Our starting design was a nanobody modelled against dihydrodipicolinate reductase from Rhodobacterales, possibly just one domain of it.

The target: MKLSGFLKALAVGITLTVPAMAQQVGRITSEEVFRAYALNRLWLADGGQVEIFADGRLRADWGGRILNAQWQWDAQRQMMCREGDFDGAARPYECQIISLTETGMSISRFEGRGPTFRFVEAVE

The starting nanobody: DVQLVESGGGLVQAGGSLGLSCAASGTTISNEYMGWYRQAPGKQREMVATSKPDGSTDYADSAKGRFTISRDNAKNTVYLQMNSLKPEDTAVYYCNYYSARGSFWLNDYWGQGTQVTVSS

The two are predicted to dock like this:
Amino acid sequence: MKLSGFLKALAVGITLTVPAMAQQVGRITSEEVFRAYALNRLWLADGGQVEIFADGRLRADWGGRILNAQWQWDAQRQMMCREGDFDGAARPYECQIISLTETGMSISRFEGRGPTFRFVEAVE
Amino acid sequence: DVQLVESGGGLVQAGGSLGLSCAASGTTISNEYMGWYRQAPGKQREMVATSKPDGSTDYADSAKGRFTISRDNAKNTVYLQMNSLKPEDTAVYYCNYYSARGSFWLNDYWGQGTQVTVSS
């Protein structure tokens, strides 16, 4: 395979780039985008934080109260779904709409029919 | 602290109607999210109807046109009127309260449930 042939074919400006997922606001509709954007980040909201792990764990801490959950992506619903325990109380399986915002991420509970919560990434 | 008590469940024939009630205590339901969920044996809990703080309502496709959620803020109670019931509506029905007044996305409360059984 010749790299020089690839560059010559780009006279019209065709480039191979990784999708710029963090620049595109809106609902996350695929597991690929969800994994690329939401994992390996600490998400902050007023009074709490959330981490979503590649191994299927989700952990939230709200004032010392801990959610320990398992998550999965539901491709038919285009939603992240989770089930777990919050501070000793069972939290039933629930699917949620995940969206990219200009400042981070939002979660809309109850399949998007409940309240929407905003998170910012703890980058700095 | 917050308590939700469902009532009104029972056995009803297909095509019949049933009204469920959920009395809340330890909080005021005005301007909060209230909802009805159901869980059939061996299935995951699913949303049926939601009453939002702005007064709007939303329904699962399986409930649209047959079920009506309403609330009486003076009685601190939310209702689910179920018409044209089908055997597939057989489930435990749970009332749900979600406080919109905090930034806490895990601030949901659930009742103990009431059984609805629809015979063919």

Numbering runs sequentially along each chain, with no antibody scheme. Nothing here was made or tested; all structures and binding effects were computed.

The nanobody's CDR3 lay across the target's strands, with Phe104, Trp105 and Leu106 on a largely hydrophobic surface and Asp108 paired with the target's Arg91 and Arg109. CDR2 met the target's Arg113, while the framework leaned on the loop carrying Pro92 and Tyr93.

## Proline at 98

We looked first at Y98P, and the prediction was weaker binding. In CDR3, Tyr98 had rested against the target's Arg109, Phe110, Pro115 and Phe117. With proline, no reliable pose emerged. Losing the aromatic ring and constraining the backbone could both have contributed.

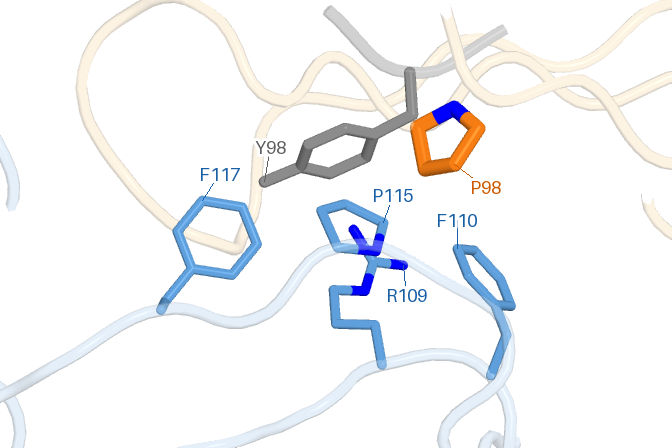
Y98P near the target's Arg109, Phe110, Pro115 and Phe117, with the old side chain gray, the new one orange and target residues blue. These views use one predicted model apiece and draw its polar contacts as dashes; a bond that most other predictions lack is treated as absent in the text.

## Threonine at 103

When S103T was introduced, predicted binding was essentially unchanged. Threonine preserved this CDR3 serine's hydrogen bond to the backbone of the target's Asp46 and added some packing there, apparently to little benefit. We stayed with the starting design.

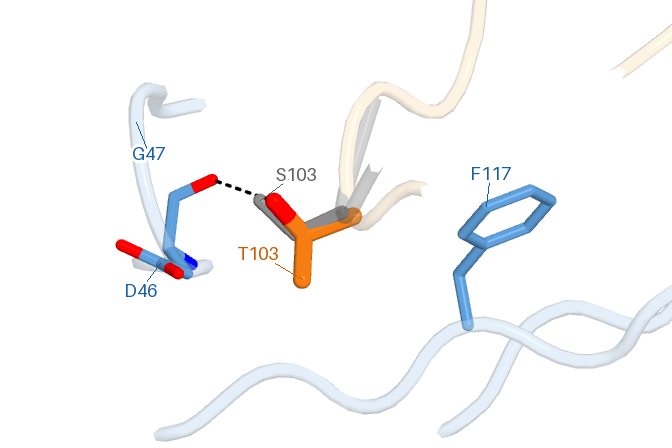
S103T beside the target's Asp46, Gly47 and Phe117.

## Positions 33 and 98

Y33D+Y98F weakened modelled binding and was dropped. Tyr33, in CDR1, had covered the target's Gly114 and Pro115, and the new design could not be placed with confidence. Trading that ring for a charge seemed more disruptive than removing a hydroxyl at 98, but the mutations were not separated.

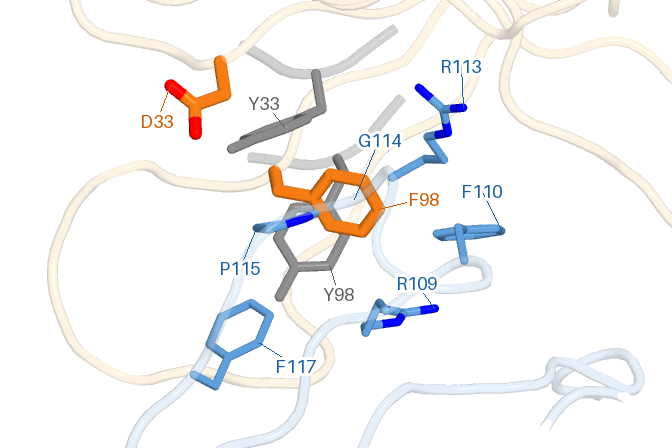
Y33D+Y98F with the target's Arg109, Phe110, Arg113, Gly114, Pro115 and Phe117.

## Positions 52 and 103

Next came K52R+S103K, with no real change predicted. In CDR2, Lys52 had lain against the target's Arg113, whereas arginine hydrogen-bonded to its backbone. Lys103 exchanged serine's hydrogen bond for a salt bridge with the target's Asp46. Exposed polar contacts compete with water, which may be why they brought no net gain. Neither mutation was kept.

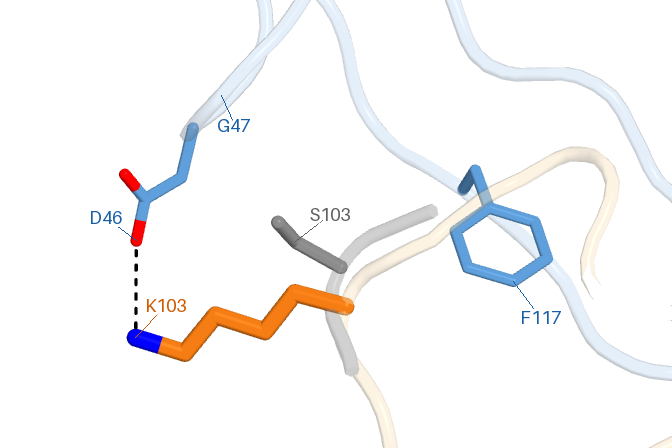
S103K beside the target's Asp46, Gly47 and Phe117.

## Positions 98 and 106

When Y98F+L106G went in, computed binding stayed about level, and the pair was set aside. Phe98 retained tyrosine's contacts. Gly106 gave up leucine's packing against the target's Leu67 and Phe86, and its backbone hydrogen bond to Arg91. The binder's Ser103 and Phe104 traded old contacts for new ones, so a rearranged CDR3 may have compensated.

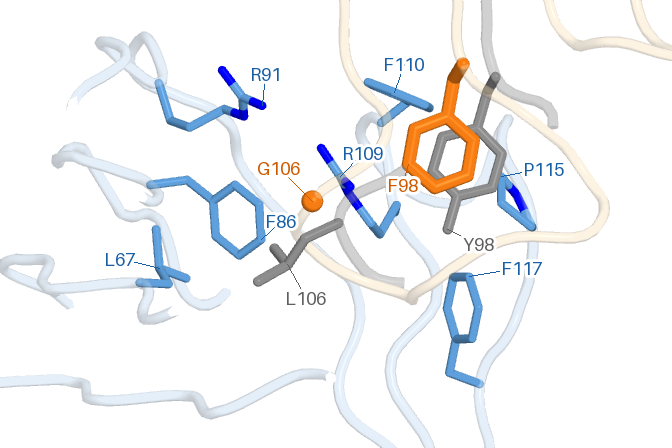
Y98F+L106G with the target's Leu67, Phe86, Arg91, Arg109, Phe110, Pro115 and Phe117.

## Glycine at 58

D58G strengthened predicted binding and became the running best. This CDR2 aspartate had formed a salt bridge with the target's Arg113, which glycine only grazed. But the binder's Thr50 now met that arginine, and its Asn96 and Asp108 reached the target's Phe110. Removing the side chain plausibly let the surfaces settle together, outweighing the lost charge pair.

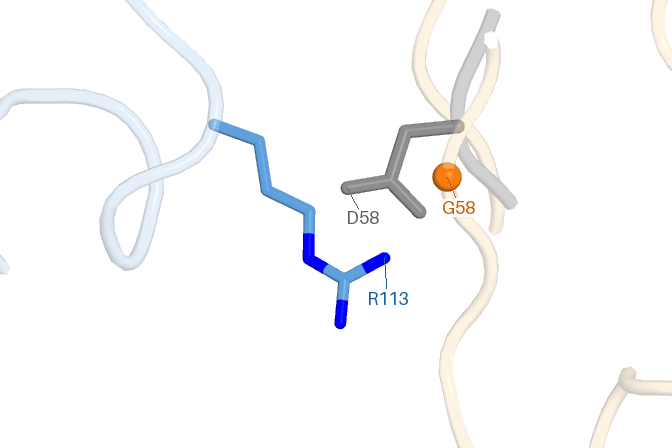
D58G beside the target's Arg113.

## Positions 98 and 102

For Y98F+G102S, the prediction was tighter binding, and both were carried forward. Phe98 matched tyrosine's contacts with the target's Phe110, Pro115 and Phe117. Ser102 brushed Phe117, where glycine had made no lasting contact, and the binder's Trp105 gained a hydrogen bond to the target's Gln96. Serine may have steadied CDR3, though neither mutation could be credited alone.

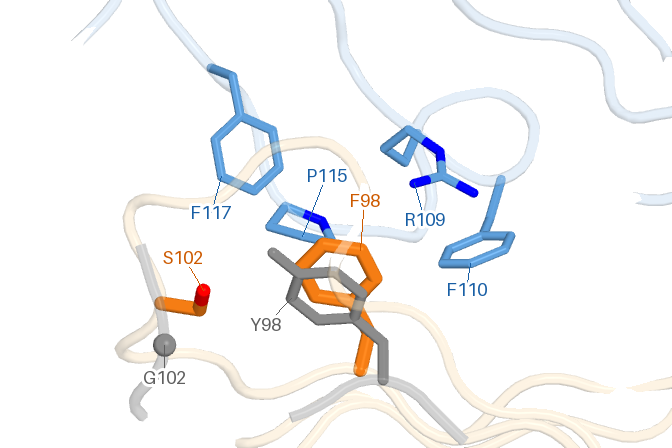
Y98F+G102S with the target's Arg109, Phe110, Pro115 and Phe117.

## Aspartate at 107

When N107D was added, modelled binding improved, giving a new running best. Neither residue at this CDR3 position held a contact with the target, so the contacts did not explain it. Longer-range attraction to the target's arginines was one possibility.

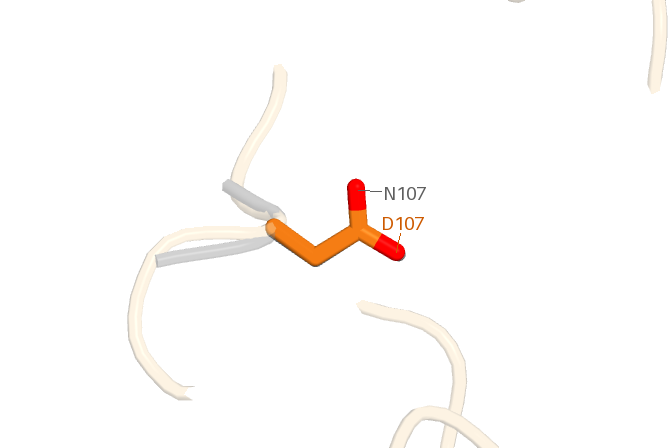
N107D, with no target residue near enough to draw.

## Arginine at 102

S102R reduced predicted binding, so serine stayed. The light touch on the target's Phe117 disappeared, and arginine found no stable partner. So small a loss explained little, but a bulky positive side chain may have been poorly suited to this arginine-rich surface.

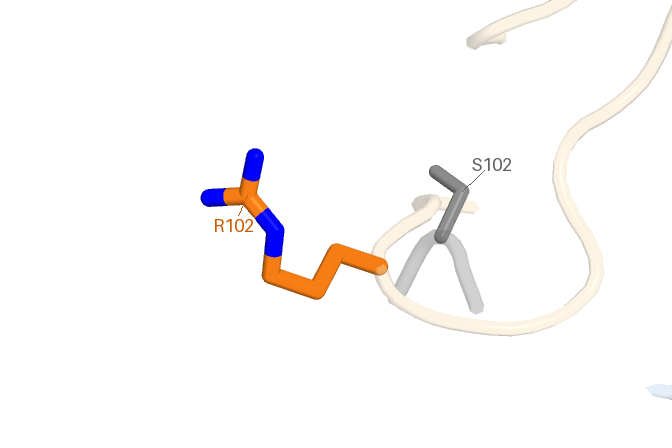
S102R, with no target residue near enough to draw.

## Positions 58 and 98

We then looked at G58S+F98N, predicted to bind much more weakly. Ser58 made fuller contact with the target's Arg113 than glycine had. Asn98 still reached the target's Phe110 and Pro115 but lost Phe117. A small polar group in that nonpolar patch was the likelier problem, although serine might also have undone glycine's advantage. Both were discarded.

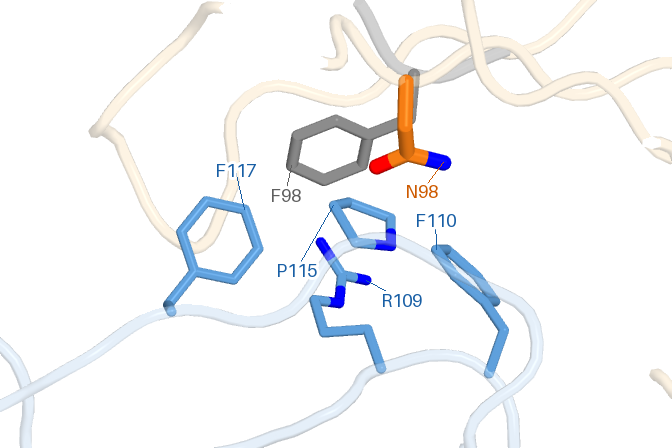
F98N with the target's Arg109, Phe110, Pro115 and Phe117.

## Positions 102 and 108

When S102L+D108E entered the running best, computed binding fell sharply, and neither was kept. Leu102, like serine, merely skimmed the target's Phe117. Glu108 retained the salt bridges to Arg91 and Arg109 on the target, but lost Phe110 and came close to negatively charged Glu94. The binder's Trp105 also lost its bond to the target's Gln96. Repulsion from the longer acid could have contributed, as could extra bulk at 102.

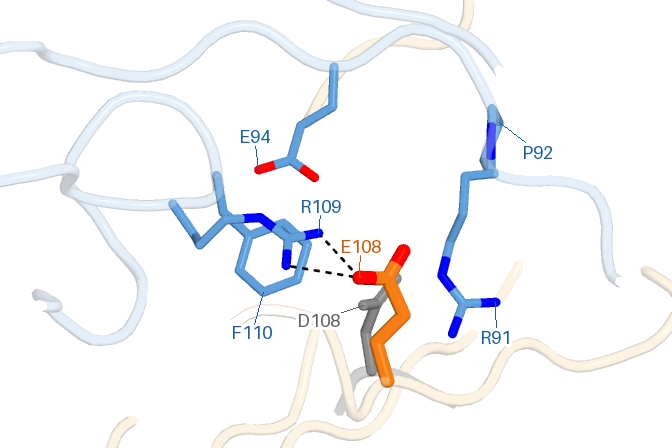
D108E among the target's Arg91, Pro92, Glu94, Arg109 and Phe110.

## Positions 104 and 105

F104L+W105Q greatly weakened predicted binding and was dropped. Phe104 had pressed against the target's Trp62 and Phe86, whereas leucine made only glancing contacts. Gln105 kept the backbone bond to the target's Arg109 and still met Trp62 and Phe117, but lost tryptophan's reach to Val50, Ala60, Ile107 and others, along with the Gln96 hydrogen bond. Together, the smaller side chains probably left this hydrophobic surface underfilled.

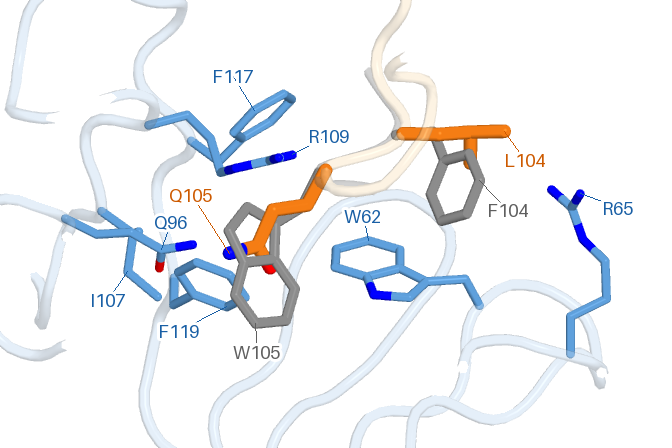
F104L+W105Q with the target's Trp62, Arg65, Gln96, Ile107, Arg109, Phe117 and Phe119.

## Positions 33 and 102

For Y33H+S102T, the prediction was far weaker binding, so the running best stood. No dependable pose remained to show what became of Tyr33's contacts with the target's Gly114 and Pro115, or Ser102's with Phe117. Both replacements of Tyr33 had now accompanied an uncertain pose, suggesting that it mattered, though neither was tried alone.

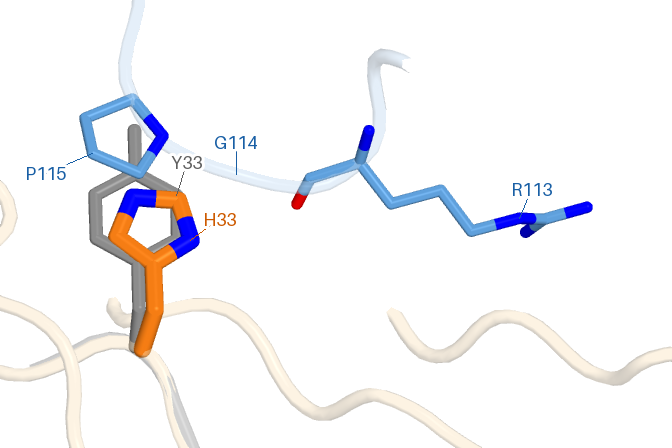
Y33H, laid onto the earlier design's pose, with the target's Arg113, Gly114 and Pro115.

## Positions 52 and 106

When K52L+L106F was introduced, modelled binding improved, and this became the running best. Leu52 kept lysine's contact with the target's Arg113 without bringing a like charge. Phe106 preserved leucine's contacts and extended to the target's Ala60, Trp62, Arg65 and Ile66. The binder's Ser103 gained a backbone bond to Trp62, while its Trp105 and Asn96 shed some packing. Charge relief and broader aromatic coverage were both plausible reasons.

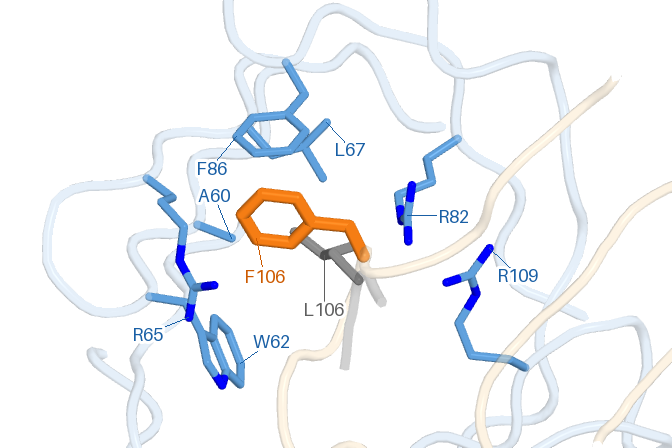
L106F among the target's Ala60, Trp62, Arg65, Leu67, Arg82, Phe86 and Arg109.

## Positions 57 and 106

T57I+F106V lowered predicted binding and was not kept. In CDR2, Ile57 lost threonine's faint contact with the target's Arg113. Val106 held only the target's Phe86 and the backbone bond to Arg91. The binder's Trp105 regained some packing, but Ser103 lost its bond to the target's Trp62. Reduced coverage probably hurt, though glycine at 106 had been tolerated in an earlier pairing, so size was unlikely to be the whole story.

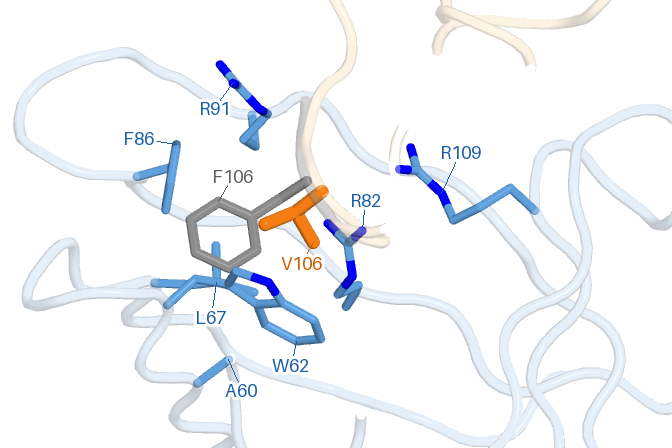
F106V among the target's Ala60, Trp62, Leu67, Arg82, Phe86, Arg91 and Arg109.

## What the target wants

The best design overall carried K52L+D58G+Y98F+G102S+L106F+N107D. It had a confidently modelled interface and was predicted to bind far better than the start.

Its sequence: DVQLVESGGGLVQAGGSLGLSCAASGTTISNEYMGWYRQAPGKQREMVATSLPDGSTGYADSAKGRFTISRDNAKNTVYLQMNSLKPEDTAVYYCNYFSARSSFWFDDYWGQGTQVTVSS

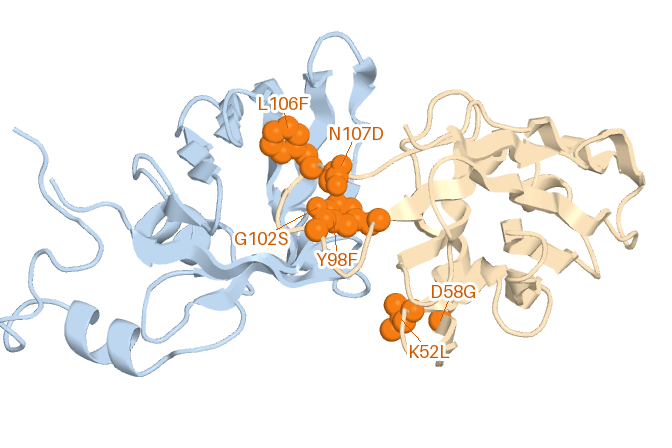
The final complex, with the target pale blue, the binder pale orange and side chains that differ from the start as orange spheres.

The predictions favored an aromatic CDR3: Phe104, Trp105 and Phe106 over the strands around the target's Trp62, and Phe98 against its Phe110, Pro115 and Phe117. They favored keeping Tyr33 over the target's Gly114 and Pro115, and the short acid Asp108 between its Arg91 and Arg109.

Around the target's Arg113, the preferred CDR2 had glycine at 58 and leucine at 52, offering packing in place of charges. Small serine suited binder position 102, aspartate helped at 107 without direct contact, and 103 tolerated different polar residues.

The predictions argued against proline at 98 and arginine at 102. Less directly, since these came from paired mutations, they also argued against replacing the interface aromatics with smaller or more polar residues, or lengthening the acid at 108 toward the target's Glu94.